The target is an acyl-CoA thioester hydrolase from Flavobacteriales.

Target sequence: MIHTTHSLRVRYGETDPMKYVYYGNYAEYFEVGRVELFRSIGISYDEIENQGIWLPVSDYKIKYIRPALYDQKLEIHTYVKKIPGVRIEFEYEIFNEEKVKITEASTTLFFLDAKTSKIIKCPDFLMKLIEENWQH

Starting minibinder sequence: GEEEREEREMEEANRMFDRLVALARNGRTEELRREVERIFRSEDPADGFAKSYLEIHARFFMGLKGEVSVSEVAEFVLRYAR

This is the structural model for those sequences.
């Protein structure tokens, strides 16, 4: 698998009047996680797009175990546990400062050829990076 | 296995898309709308991937957010065909 971790502190603007993180902001936390995971294997999202590959999200699932609150420091884990094919699946866990898991999530993305608008398999350049960094 | 199943799903969805584009190019707009509607209402697992394919494309290329309608997908295909 490939595994990365990043941290953030919840900002006031990311919360509702109850001080809870807005549901949509979790998706942004996980987008950062995907970007950091690709960087950890040697490629930026921008470089993938410059190769003519887009990665639209097809599915997003989330389980809110405990709320994330303003000013909490969060540790976000991002995983690719399956070798990609037509789809690439990411899994996520969020932990608070007490090391309690507060969120579980997953996203499924497709590889889209920007020129043809067709769905394709994981391109060879990206598959090579994934395989080179794969921990069994 | 799973990889082979995904490749078949991809190929079938790409062929489905080519059929919709052909309908658009031949001026068969009502048939295009009916076929998109059939895919959206289908409970066949094979059509589930086709629906996702169309939703992703329409949302992404037309700058839509949230749910994507049959009409919006048909509009995307019509624009793509031209």
């Amino acid at each position: 698998m490939i595994h990365t971790t990043h941290s953030l502190r919840v900002r006031y603007g990311e919360t509702d009047p109850m001080k809870y993180v807005y549901y949509g902001n979790y998706a942004e936390y996980f987008e950062v996680g995907r970007v950091e995971l690709f960087r950890s294997i040697g490629i930026s999202y921008d470089e993938i797009e410059n190769q003519g590959i887009w990665l639209p999200v097809s599915d997003y699932k989330i389980k809110y175990i405990r709320p994330a609150l303003y000013d909490q420091k969060l540790e976000i884990h991002t995983y690719v546990k399956k070798i990609p094919g037509v789809r690439i699946e990411f899994e996520y866990e969020i932990f608070n400062e007490e090391k309690v898991k507060i969120t579980e999530a997953s996203t499924t993305l497709f590889f889209l050829d920007a020129k043809t608008s067709k769905i394709i398999k994981c391109p060879d350049f990206l598959m090579k990076l994934i395989e080179e960094n794969w921990q069994h | 296995g799973e990889e082979e199943r995904e490749e078949r799903e991809m190929e079938e969805a790409n062929r489905m898309f080519d059929r919709l584009v052909a309908l658009a190019r031949n001026g068969r707009t009502e048939e295009l709308r009916r076929e998109v509607e059939r895919i959206f209402r289908s409970e066949d697992p094979a059509d589930g991937f086709a629906k996702s394919y169309l939703e992703i494309h329409a949302r992404f290329f037309m700058g839509l957010k949230g749910e994507v309608s049959v009409s919006e997908v048909a509009e995307f295909v019509l624009r793509y065909a031209r």

All structures and binding effects here are model predictions rather than measurements, so experiments might show something different.

## Round 1: M10Y

Binder M10, in helix 1, rests against target V86, I119, I120 and K121. What happens when M10Y puts an aromatic ring there?

Prediction: The variant scores below the parent sequence, which is kept, and cannot be placed reliably on the target. Tyrosine is probably too broad and rigid for a site that flexible methionine can fit.

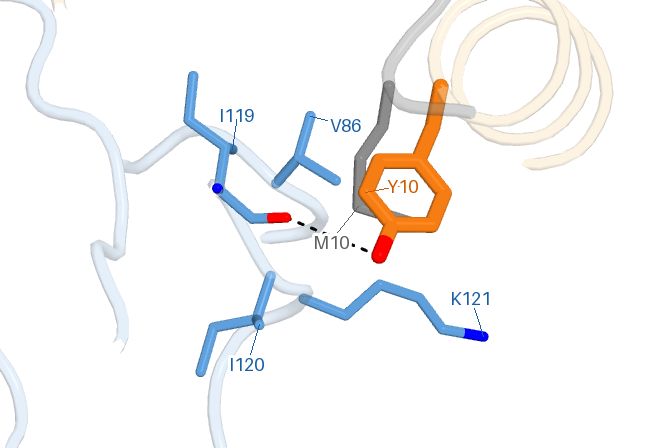
M10Y is shown with the old side chain in gray, the new one in orange, and target V86, I119, I120 and K121 in blue. Throughout, dashed lines are the polar contacts of just the one model drawn; some don't hold up in repeat predictions, and the text doesn't count them.

## Round 2: M10V

How does the same patch, target V86, I119, I120 and K121, respond to the short, branched side chain of M10V?

Prediction: Modelled affinity is about unchanged, and M10 stays. Valine still touches target V86 and I119 but no longer reaches I120 or K121, which suggests that nonpolar contact with V86 and I119 is the useful part.

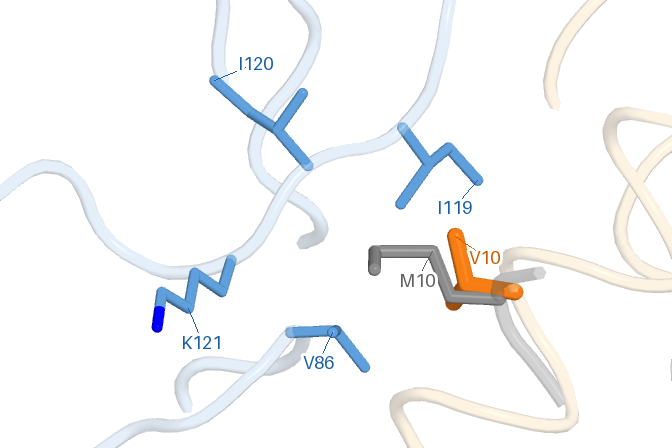
M10V is shown with target V86, I119, I120 and K121.

## Round 3: E7Y

Binder E7, in helix 1, lies against target K121 and forms a salt bridge with it. What does E7Y do?

Prediction: It scores level with the parent sequence and is not adopted. Tyrosine gives up the salt bridge, stays against target K121 and also reaches V86. The added packing may offset the lost charge pair.

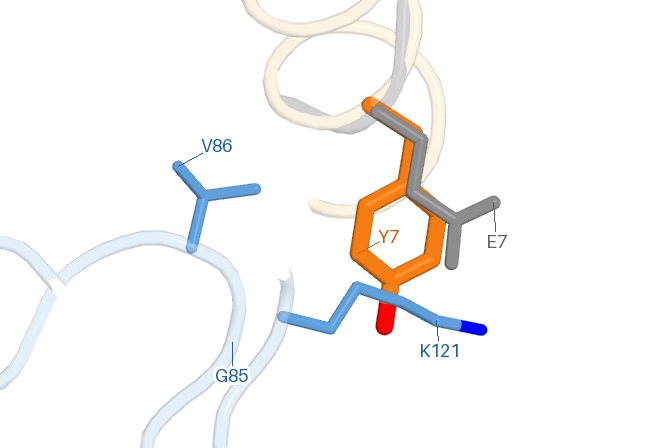
E7Y is shown near target G85, V86 and K121.

## Round 4: E6W

In helix 1, binder E6 touches target V86, hydrogen-bonds to its backbone and forms a salt bridge with R87. How does E6W compare?

Prediction: The mutation is expected to hurt, so E6 remains. No dependable bound arrangement emerges. Tryptophan cannot supply a negative charge for target R87, and its bulk may also fit poorly here.

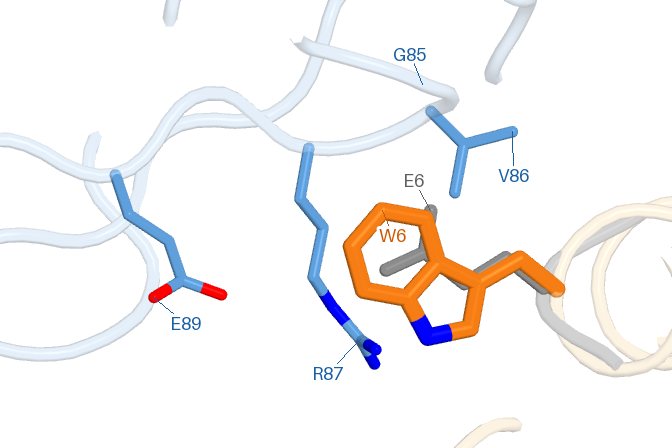
E6W appears beside target G85, V86, R87 and E89.

## Round 5: N14F

Binder N14, further along helix 1, contacts target K118 and hydrogen-bonds to the backbone of I119. What follows from N14F?

Prediction: Computed affinity falls sharply, and N14 is retained. The variant's placement on the target is uncertain. A phenyl ring cannot make the amide's hydrogen bond, so it probably crowds the target loop while leaving a backbone group without a partner.

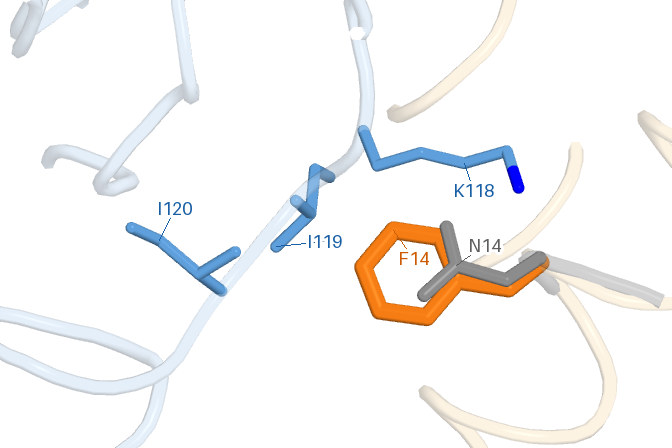
N14F, laid onto the earlier design's pose, is shown with target K118, I119 and I120.

## Round 6: E9W

Binder E9, in helix 1, forms a salt bridge with target R87. What is the effect of trading that charge for a large ring with E9W?

Prediction: Modelled affinity rises substantially, and E9W joins the parent sequence. W9 itself has no consistent target contact. Binder F49 gains contact with target V86, while binder E6 loses its hydrogen bond to V86, and binder E7 and M10 stop packing against target K121. These contacts do not readily explain the gain, which may come indirectly from how helix 1 settles.

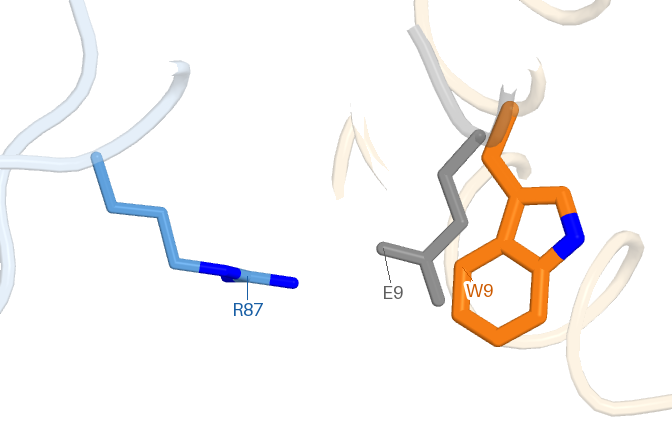
E9W is shown with target R87.

## Round 7: K65S

Binder K65 lies in a loop and has no lasting contact with the target. Does K65S matter?

Prediction: The mutation is expected to be neutral and is not carried forward. Serine also stays clear of the target, so this position probably contributes little to the interface.

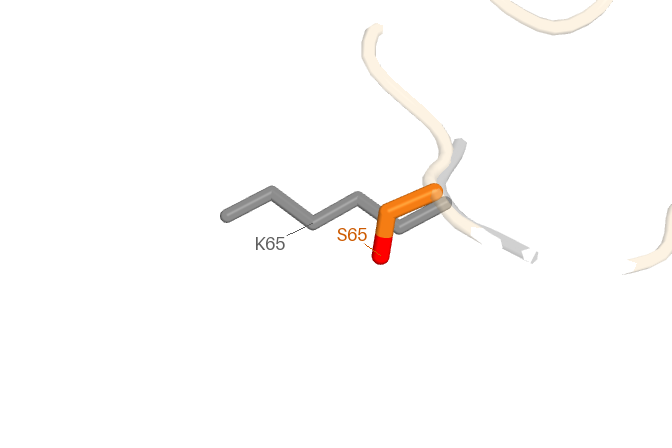
K65S is shown with no target residue close enough to draw.

## Round 8: I56A

Binder I56, in helix 3, sits against target P56, S58 and F110. What happens when I56A trims it to a methyl group?

Prediction: The variant scores above the parent sequence and replaces it. Alanine touches the same target residues. Binder E7 and M10 regain their packing with target K121, and binder N14 adds packing with I119. Binder H57 loses its contact with target I119 and its hydrogen bond to S117, and binder F60 leaves target L112. The smaller side chain may let the helices seat more comfortably.

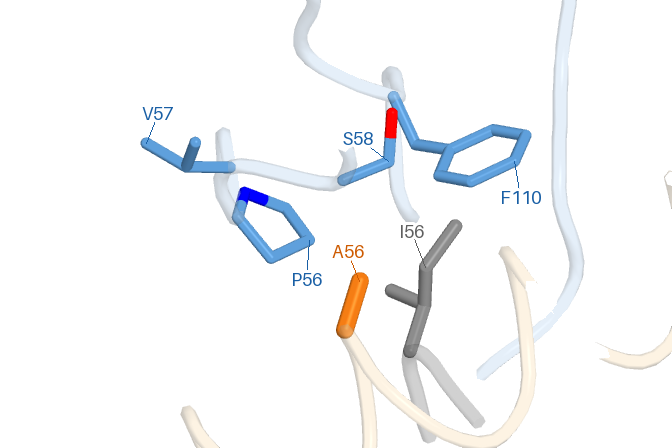
I56A is shown with target P56, V57, S58 and F110.

## Round 9: M10W and F49M

Binder M10 touches target V86, I119, I120 and K121, while binder F49, in helix 3, touches V86, R87, F110 and I119. How do M10W and F49M fare together?

Prediction: The pair scores far below the parent sequence and is dropped. W10 loses target I120, M49 keeps only F110, and binder E7 no longer packs against K121. Crowding at position 10 or thinner coverage at 49 could be responsible, but this round cannot separate them.

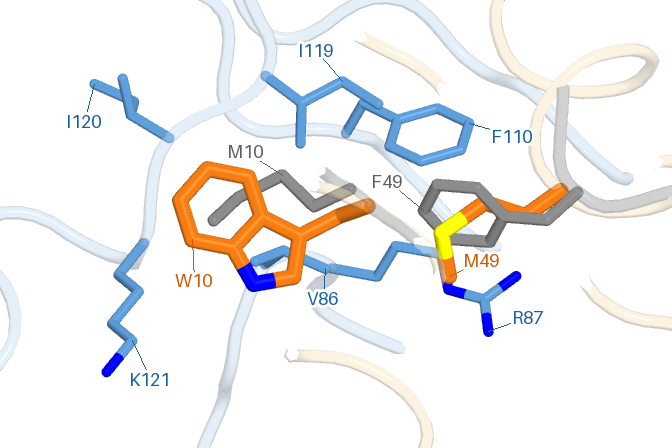
M10W and F49M appear with target V86, R87, F110, I119, I120 and K121.

## Round 10: M10E

What if M10E places an acid where methionine meets target V86, I119, I120 and K121?

Prediction: Computed affinity falls steeply, so M10 stays. Glutamate touches only target V86 and I119 and forms no salt bridge with K121. Valine kept those same contacts without penalty in an earlier parent sequence, which points to the cost of burying a charge against nonpolar side chains.

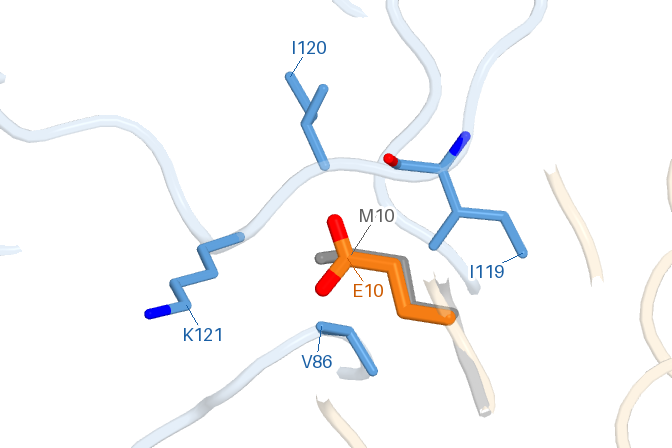
M10E is shown with target V86, I119, I120 and K121.

## Round 11: Y53H

Binder Y53, in helix 3, lies against target F110, L112 and I119 and hydrogen-bonds to the backbone of S117. How does the smaller ring of Y53H compare?

Prediction: The two score about alike, and Y53 is kept. Histidine retains target F110 and I119 but loses L112 and the hydrogen bond. Binder F49 also loses target F110 and I119, and binder S52 loses F110. The contacts do not explain why these losses cost so little.

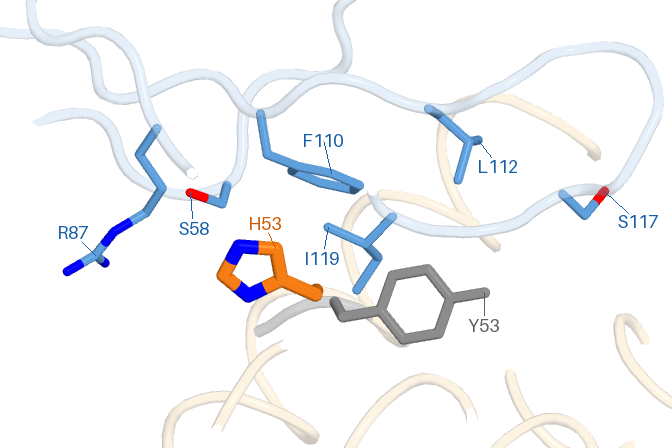
Y53H is shown among target S58, R87, F110, L112, S117 and I119.

## Round 12: A13L

Binder A13, in helix 1, only grazes target I119. What comes of extending it with A13L?

Prediction: The mutation is expected to hurt badly and is discarded. Leucine does settle against target I119, and binder E6 regains its hydrogen bond to V86, but binder F49 loses target V86, R87 and F110. The added bulk probably acts as a wedge that displaces F49.

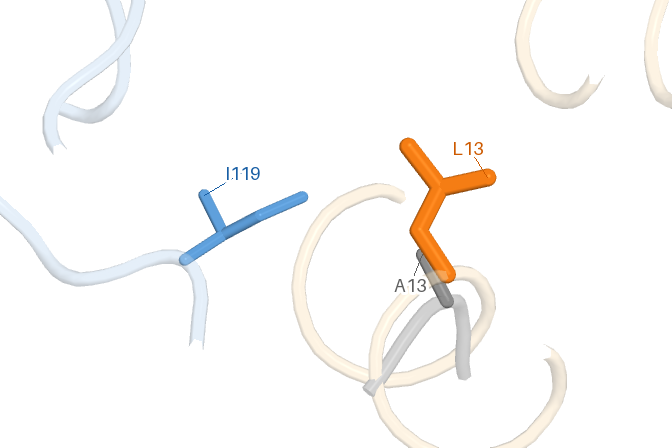
A13L is shown beside target I119.

## Round 13: F49V and F60Y

In helix 3, binder F49 covers target V86, R87, F110 and I119, and binder F60 meets target W54 and P56. What do F49V and F60Y do together?

Prediction: Modelled affinity falls a long way, and neither is kept. V49 has no stable target contact, and binder E6 loses target V86. Y60 keeps the old contacts and adds a hydrogen bond to target E49. Losing the ring at binder position 49 seems the likelier cause, though neither mutation is tested alone.

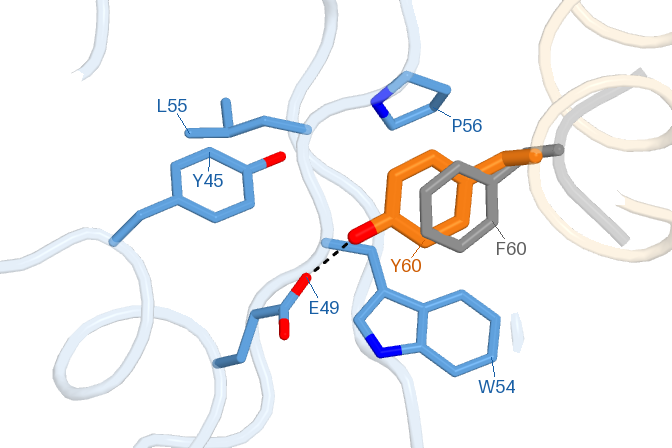
F60Y is shown with target Y45, E49, W54, L55 and P56.

## Round 14: Y53F

Binder Y53 touches target F110, L112 and I119 and hydrogen-bonds to the S117 backbone. What happens when Y53F removes its hydroxyl?

Prediction: Computed affinity holds about steady, and the parent sequence stands. Phenylalanine preserves the packing without the hydrogen bond. As with histidine, the result suggests that this bond adds little.

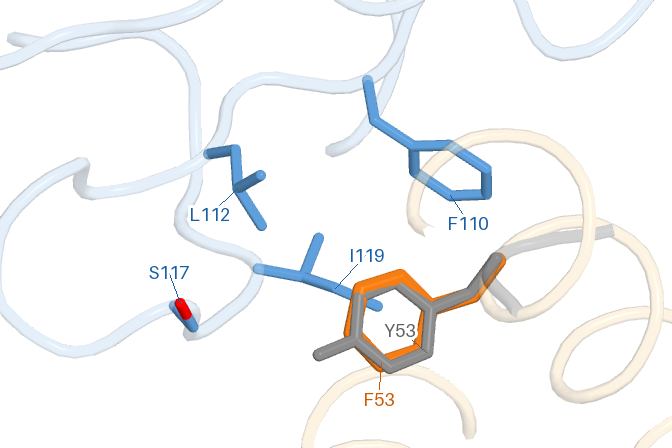
Y53F appears with target F110, L112, S117 and I119.

## Round 15: H57L and F61R

In helix 3, binder H57 touches target L112 and S117, while binder F61 has no persistent target contact in the parent sequence. What results from combining H57L and F61R?

Prediction: The pair is expected to help, and both are carried forward. L57 keeps target L112 and S117, while R61 lies against W54 and hydrogen-bonds to S117. Leucine may suit nonpolar L112 better, and arginine can both lie along a ring and donate hydrogen bonds. Neither mutation can be credited alone.

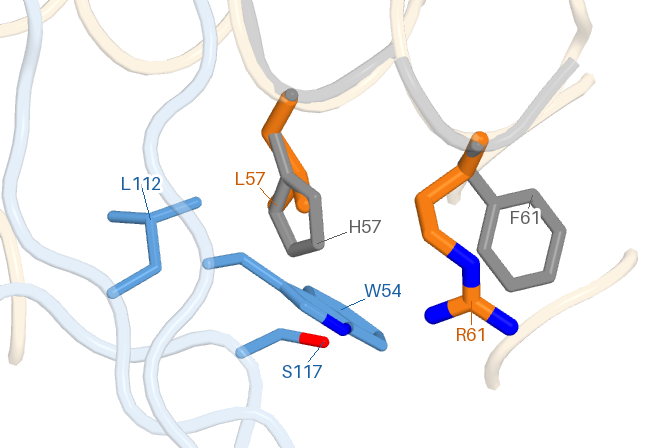
H57L and F61R are shown with target W54, L112 and S117.

## Round 16: A13R and L57R

Binder A13 just brushes target I119, and binder L57 rests on L112 and S117. How does the design respond to A13R and L57R?

Prediction: It scores far below the parent sequence, which is retained. R13 contacts target I119, while R57 touches L112 and hydrogen-bonds to the side chain and backbone of S117. Binder E3, E6 and W9 gain interactions with target K121, V86 and R87, respectively, but binder M10, F49 and S52 lose K121, V86 and F110. Bulk at 13 may again disturb F49, although the charge at 57 could also contribute.

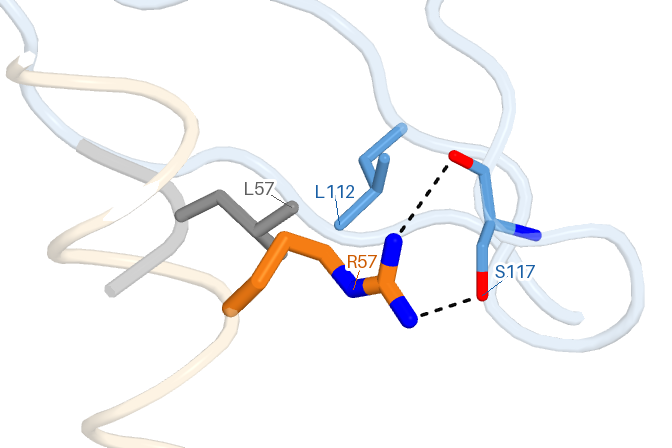
L57R is shown with target L112 and S117.

## Round 17: L57Q

Binder L57 contacts target L112 and S117. What does a neutral polar side chain do there, as in L57Q?

Prediction: Modelled affinity falls, so L57 stays. Glutamine keeps both contacts and adds a hydrogen bond to target S117. That bond probably does not repay the cost of removing an amide from water to sit beside L112.

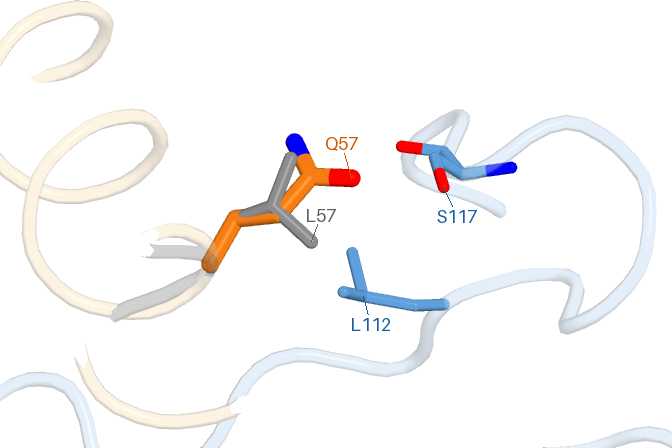
L57Q appears beside target L112 and S117.

## Round 18: N14I and F60R

Binder N14 touches target K118 and I119 and hydrogen-bonds to the I119 backbone, while binder F60 meets target W54 and P56. What is expected of N14I with F60R?

Prediction: Computed affinity falls sharply, and both are set aside. I14 keeps only target K118. R60 stays against target W54 and forms a salt bridge with target E49 but loses P56, and binder L57 loses L112. The missing backbone bond, the reduced nonpolar packing or both may be responsible.

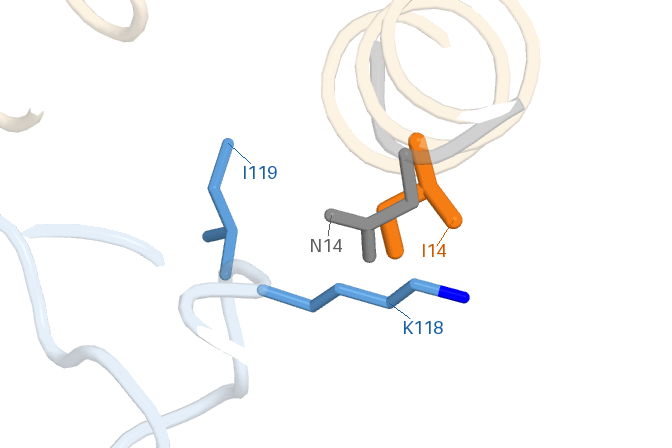
N14I is shown with target K118 and I119.

## What the predictions favor

The best design overall carries E9W, I56A, H57L and F61R. It scores far above the starting sequence, and its interface is modelled with confidence.

Final sequence: GEEEREERWMEEANRMFDRLVALARNGRTEELRREVERIFRSEDPADGFAKSYLEALARFRMGLKGEVSVSEVAEFVLRYAR

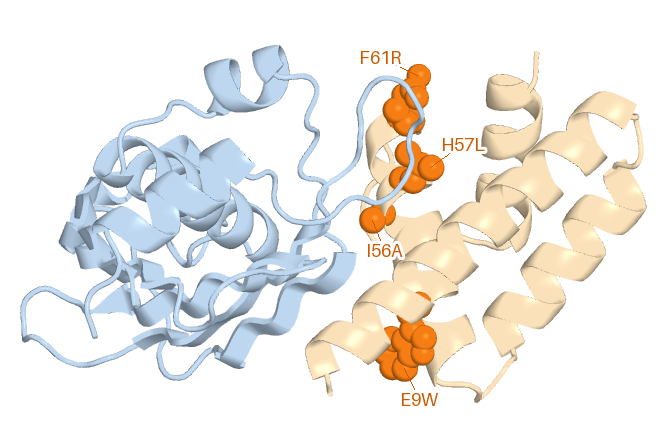
The final complex is shown with the target in pale blue, the binder in pale orange and the side chains that differ from the start as orange spheres.

In binder helix 1, the predictions favor a modest nonpolar side chain at 10, methionine or valine, against target V86 and I119. They also favor glutamate at 6 for target R87, asparagine at 14 for the I119 backbone, and a small residue at 13. Tryptophan is strongly preferred to glutamate at 9, although no direct contact explains why.

In binder helix 3, they favor alanine over isoleucine at 56 and accept any of the rings tried at 53. Leucine at 57 with arginine at 61 suits target L112, S117 and W54. Phenylalanine appears worth keeping at 49, where it spans target V86, R87, F110 and I119, and at 60, against W54 and P56, though both positions change only in paired mutations.

The predictions argue against a charge like glutamate's or a large ring at binder position 10, bulk at 13, and replacing the polar groups at 6 and 14 with aromatic rings. A new hydrogen bond or salt bridge is not expected to help reliably when it comes at the expense of nonpolar packing.